The binder covers a largely hydrophobic surface of its target, where an exposed strand runs beside a helical patch with charged residues at its rim. The target is a serine hydrolase domain-containing protein from fabids, possibly just one domain of it, and the binder is a 77-residue miniprotein. All structures and binding outcomes here are computed, not measured.

Target sequence: MANEEGKKPRILCLHGFRDSGAIFLKEIGRFPESLLQRLDLVFADAPFPAEEKSDAGGVCDPPHYEWFQSNEDYREHRNFEECIAFIEDYMIKNGPFDGVLGISQGAALAACLPGIQRRGVRLTRIPAIKFVIIISGAKLGTPPLAATAFSTPMELPSIHSIGT

Starting binder: MKRVTFRYDNEDLSAELRFNPDDDDDIPDEAVVLGALIFIRRMSKRMGKEFTLEEVQKFLKKMFKAWKDDDGEVDIS

Predicted starting complex, target first:
Amino acid sequence: MANEEGKKPRILCLHGFRDSGAIFLKEIGRFPESLLQRLDLVFADAPFPAEEKSDAGGVCDPPHYEWFQSNEDYREHRNFEECIAFIEDYMIKNGPFDGVLGISQGAALAACLPGIQRRGVRLTRIPAIKFVIIISGAKLGTPPLAATAFSTPMELPSIHSIGT
Amino acid sequence: MKRVTFRYDNEDLSAELRFNPDDDDDIPDEAVVLGALIFIRRMSKRMGKEFTLEEVQKFLKKMFKAWKDDDGEVDIS
């Protein structure tokens, strides 16, 4: 149950664009119990309600969320600073965390967080993030944002300007 | 620090699993396994293909061996 350090690794899990913590938890719940018992997984909901194309709400699943919004040419990312502040507050209230894991849009965030923290301006109220797990993928013909989200943190235009 | 990247590419999919952009910390083995399982699951969904238990075990063995060998970028296609 406990790892070699005397307690289970606590990992913040960041869902994808227009998804939710509950949906991500449900996906993970299918994995072997022998693994899940060794980890302390926390599934946050992103702070912004999803903007759906048709207002077609209401299938059986819970609400969907977005971490931030990008414009058509992916040069501007709305609410990104607010997203970082939200993540810091979340990690203070629900931590301490050992690592961060992200899929899709959450992968882009997970990739950025250690670098942002090391700059010494943002995420300074939480312990150093010890590890990140970045899980991304793109189908042929996917939007450029999805491709950008699956690259290194230095490809997000705003990462170097955060906290200046 | 282990900056290991696992890549799966075919004509329809380009997918990636990365660990630790920072050199200073280790990942617990359980977290590496979790990342690998999520990666395999999402490849399966995007390909529309269920992997057998044997195929999953093969992916995991290849990933974990590369992780222990500290390989930088590994193609598991």

The binder's second strand pairs with the target through backbone hydrogen bonds, including Asp12 to target Leu140, Ser14 to Ala138, Glu16 to Ser136 and Arg18 to Ile134. The following loop rests on target Phe131, and the first helix lies across target Phe31, Leu35 and Leu101. Each candidate is built on the current lead, initially this starting design.

The p.Glu16Thr/p.Leu17Val variant comes out behind the current lead in predicted affinity. Binder Leu17 lies against target Ile135, whereas the shorter valine only grazes Val132. The strand slips, with Thr16 bonding to target Ile134 instead of Ser136. Lost hydrophobic reach may contribute, but the two replacements cannot be separated.

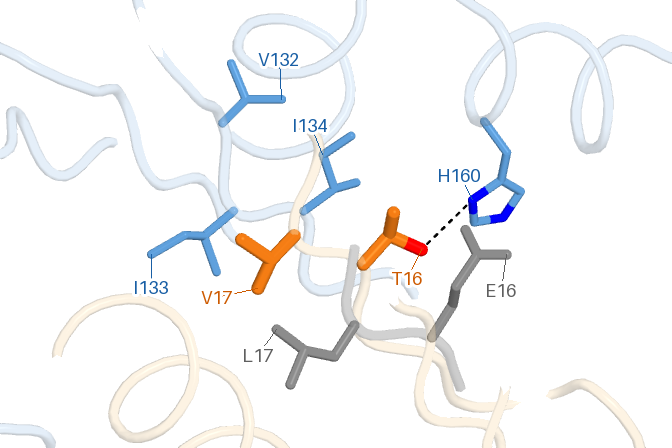
The p.Glu16Thr/p.Leu17Val site near target Val132, Ile133 and Ile134, with the old binder overlaid on the new pose; old side chains are gray, new ones orange and target residues blue. The close-ups each come from a single predicted structure, whose polar contacts are dashed; only those that persist from model to model count as bonds in the text.

Given p.Leu34Ala, the model expects diminished binding. From the binder's helix, Leu34 reaches target Phe31, Leu35, Leu39, Leu41 and Leu101. Alanine retains only Phe31, probably leaving this greasy pocket underfilled.

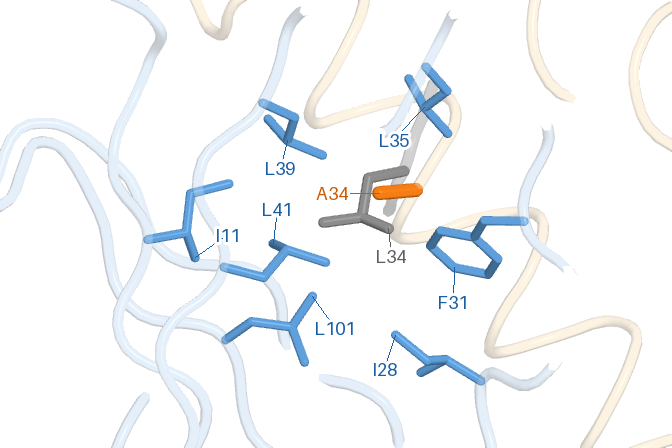
The p.Leu34Ala site among target Phe31, Leu35, Leu39, Leu41 and Leu101.

Grafting p.Pro28Leu/p.Phe39Tyr onto the current lead leaves its predicted grip about the same. In the binder's loop, Leu28 keeps proline's contact with target Phe131 but loses Pro9, while helix residue Tyr39 only brushes the Ile135 that phenylalanine leans on. The strand pairing slides by two residues, so a shifted pose need not be costly. Neither replacement is kept.

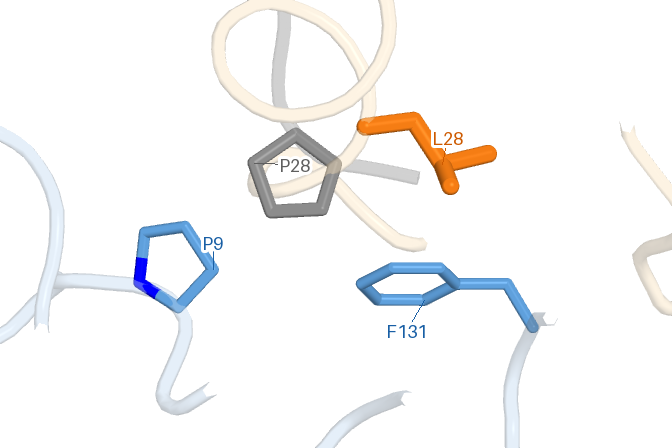
The p.Pro28Leu site beside target Pro9 and Phe131.

For p.Leu17Gln/p.Pro21Leu, computed affinity falls behind the current lead. Polar Gln17 gives up leucine's contact with target Ile135, and the pose moves, breaking original strand bonds. Binder position 21 has no stable target contact with either side chain, making position 17 the likelier, though unproven, cause.

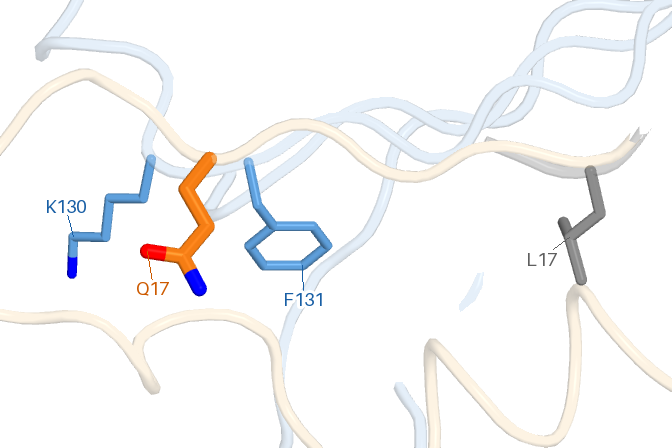
The p.Leu17Gln site near target Lys130 and Phe131, with the old binder laid onto the new pose.

With p.Ala31Arg, weaker binding is expected. Binder Ala31, in the helix, sits against target Phe131. Arginine keeps that contact and adds Pro9, but the strand slides out of its original register. A long, charged side chain is plausibly awkward in this nonpolar corner, despite touching more of it.

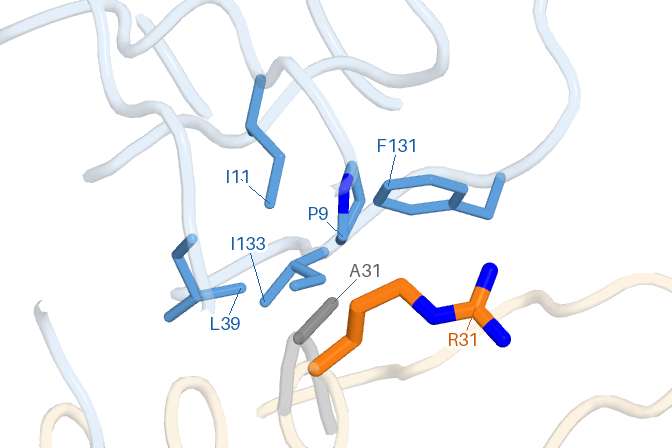
The p.Ala31Arg site near target Pro9, Ile11, Phe131 and Ile133.

Introducing p.Ala15Lys greatly loosens the modelled grip. The binder's strand residue Ala15 lightly touches target Ser136 and Gly137, while lysine finds no lasting partner. The binder repositions, with its Lys2 and Val4 now bonding to target Val132. Alanine may matter because it is small enough to let the strands lie close.

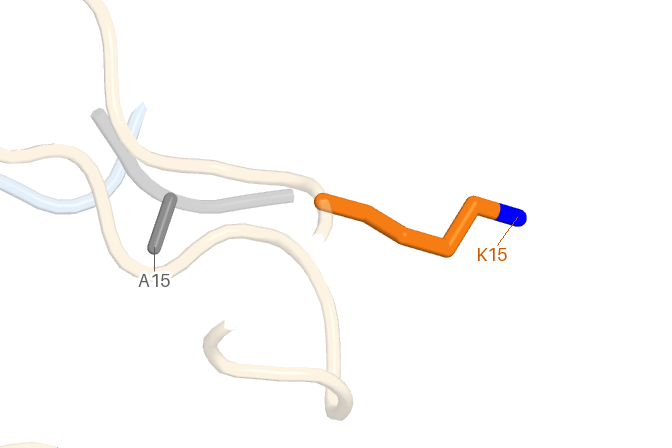
The p.Ala15Lys site, with the old binder laid onto the new pose and no target residue close enough to draw.

The predicted affinity of p.Pro28Ala trails that of the current lead. Alanine in the binder's loop still meets target Pro9 but loses Phe131, and the strand slips. Leucine here keeps Phe131 in a candidate that holds level, suggesting that the aromatic ring is the more valuable partner.

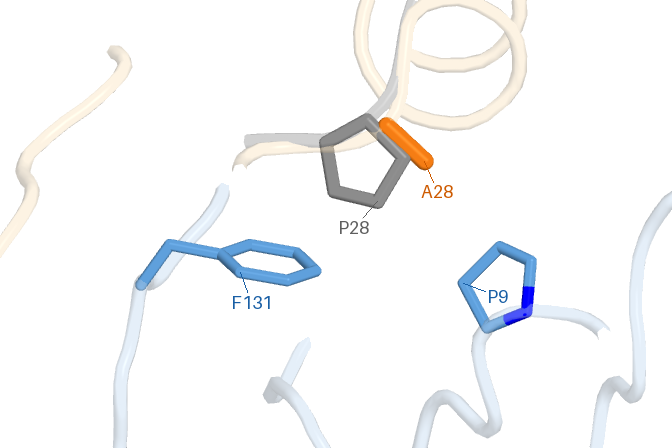
The p.Pro28Ala site next to target Pro9 and Phe131.

Given p.Ile27Arg/p.Leu37Tyr, the model anticipates reduced binding. Binder loop residue Ile27 nestles against target Phe131 and Ile133, and arginine holds neither. On the helix, Tyr37 preserves leucine's contact with target Phe31 and adds Pro32. The strand slips again, and the lost hydrophobic loop contact is a plausible culprit, though it is not isolated.

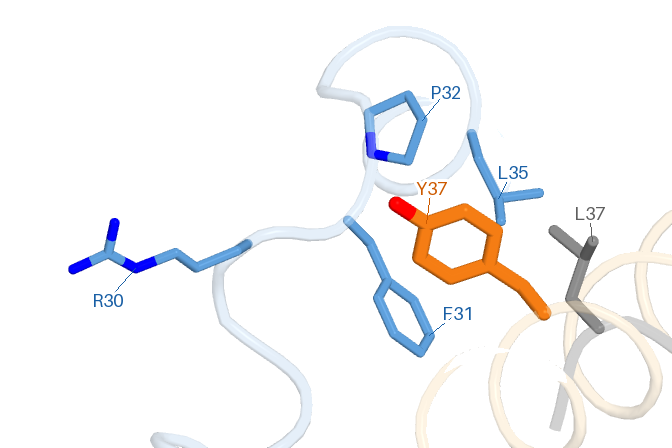
The p.Leu37Tyr site beside target Arg30, Phe31, Pro32 and Leu35.

Placing p.Ser14Asp/p.Leu17Glu on the current lead weakens its computed hold. Binder position 14 loses its backbone bond to target Ala138, and position 17 loses Ile135. Neither acid finds a steady partner in the altered pose. A carboxylate is a poor match for an isoleucine surface, although either replacement could be responsible.

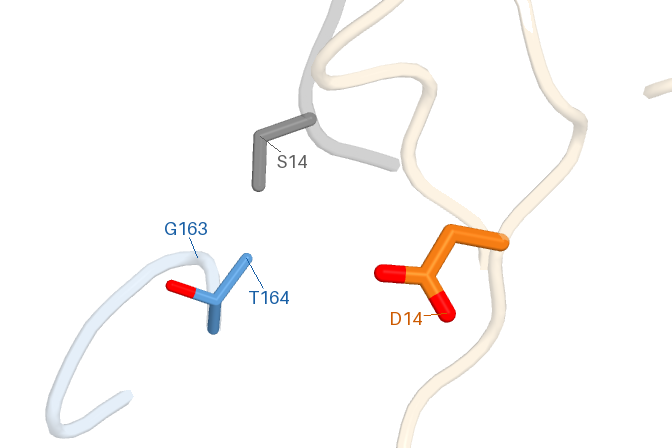
The p.Ser14Asp site near target Gly163 and Thr164, with the old binder laid onto the new pose.

The p.Glu30Asp/p.Arg46Ala variant comes out ahead in predicted affinity. On the binder's helix, Asp30 maintains glutamate's contacts with target Leu35, Arg38 and Leu39 and adds a salt bridge to Arg38. Arg46 only skims target Gly137 through Lys139, whereas Ala46 makes a backbone hydrogen bond to Lys139. The shorter acid may position its charge better, and removing arginine may ease the approach to a lysine. Credit cannot be divided, and both replacements enter the current lead.

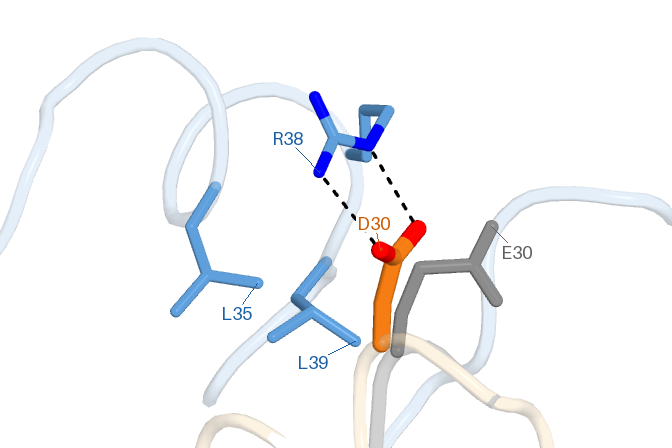
The p.Glu30Asp site with target Leu35, Arg38 and Leu39.

With p.Arg7Tyr/p.Ile27Ala, the model expects sharply diminished binding. Position 7, on the binder's first strand, has no persistent target contact before or after. Ala27 loses isoleucine's hold on target Phe131, and the strand pairing rearranges. Both candidates that remove Ile27 suffer, pointing to a need for hydrophobic bulk, although each carries a second replacement.

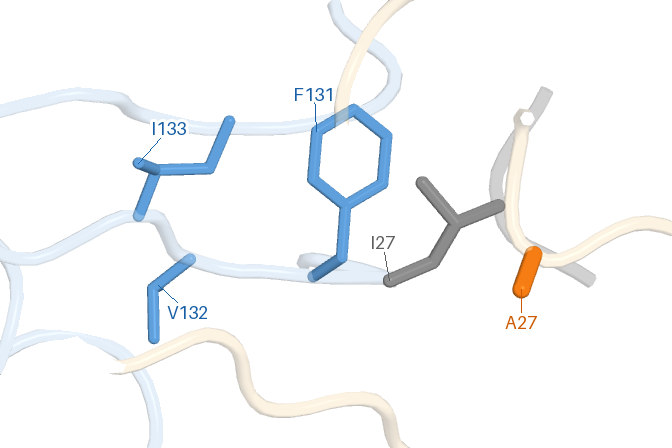
The p.Ile27Ala site near target Phe131, Val132 and Ile133.

Grafting on p.Leu34Arg severely loosens the predicted grip. In the current lead, binder Leu34 sits among target Phe31, Leu39, Leu41 and Leu101. With arginine, the model cannot place the binder reliably, so its contacts are uncertain. Burying a charge in this pocket is probably costlier than underfilling it with alanine.

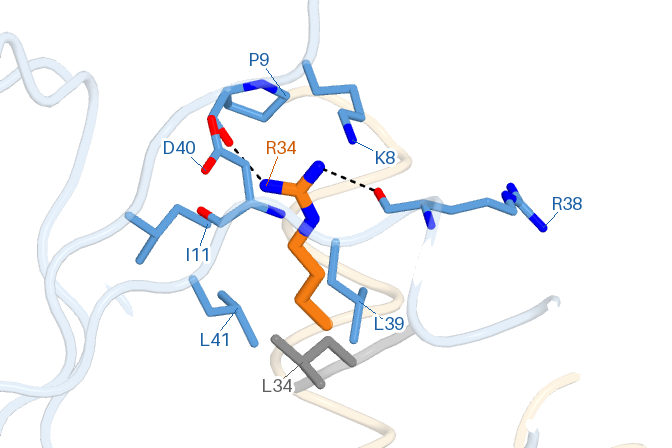
The p.Leu34Arg site as modelled near target Pro9, Ile11, Leu39 and Leu41.

Set against the current lead, p.Glu16His comes out ahead in computed affinity. Histidine makes the same backbone bond from the binder's strand to target Ser136 as glutamate does. It trades a negative charge for a mostly neutral ring, but the contacts do not explain the gain. His16 joins the current lead.

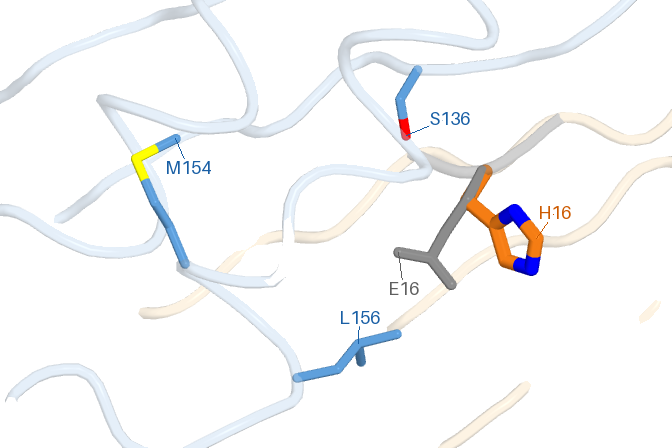
The p.Glu16His site beside target Ser136, Met154 and Leu156.

Given p.Arg42Glu, expected binding is much diminished. Arg42 on the binder's helix forms a salt bridge with target Glu27, and the replacement puts two negative charges together. Glu42 touches target Ile103 and Ile135, but the pose shifts and original strand bonds break. Turning attraction into repulsion is the likely cause.

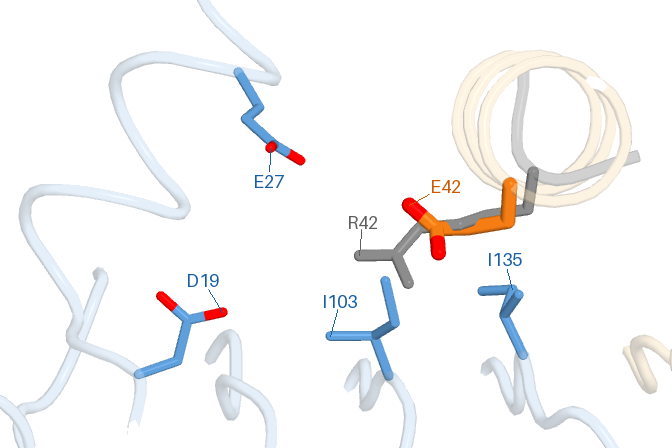
The p.Arg42Glu site near target Asp19, Glu27, Ile103 and Ile135.

Adding p.Ala15Val/p.Arg18Lys greatly weakens the modelled hold. Binder Val15 loses alanine's light touch on target Ser136 and Gly137, while Lys18 loses arginine's backbone bond and packing with Ile134. The binder settles differently, its Lys2 bonding to target Val132. The resemblance to p.Ala15Lys suggests crowding at position 15, though Lys18 may contribute.

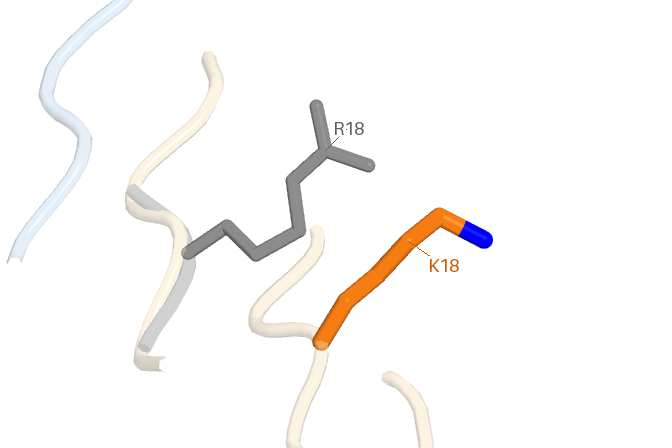
The p.Arg18Lys site, with the old binder laid onto the new pose and no target residue close enough to draw.

The best design overall carries p.Glu16His/p.Glu30Asp/p.Arg46Ala. It is predicted to bind far better than the starting design, with a confidently modelled interface.

Final binder: MKRVTFRYDNEDLSAHLRFNPDDDDDIPDDAVVLGALIFIRRMSKAMGKEFTLEEVQKFLKKMFKAWKDDDGEVDIS

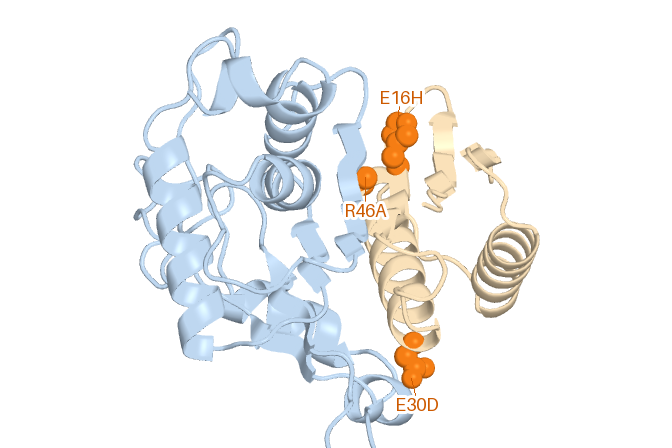
The final complex, with the target pale blue, the binder pale orange and side chains that differ from the start shown as orange spheres.

For this target, the predictions favor a binder strand paired along target Val132 to Leu140, with a small alanine at binder position 15, histidine over glutamate at 16 and, more tentatively, leucine at 17 against target Ile135. Around target Phe131 they favor nonpolar binder residues: isoleucine at 27, a side chain that reaches the ring at 28, and compact alanine at 31.

On the binder's helix, they favor Leu34 filling the hydrophobic pocket, Arg42 facing target Glu27, and Asp30 facing target Arg38, the last tested only together with Ala46. The changes to avoid, by these predictions, are enlarging position 15, shrinking or charging the hydrophobic anchors, and placing an acid opposite target Glu27.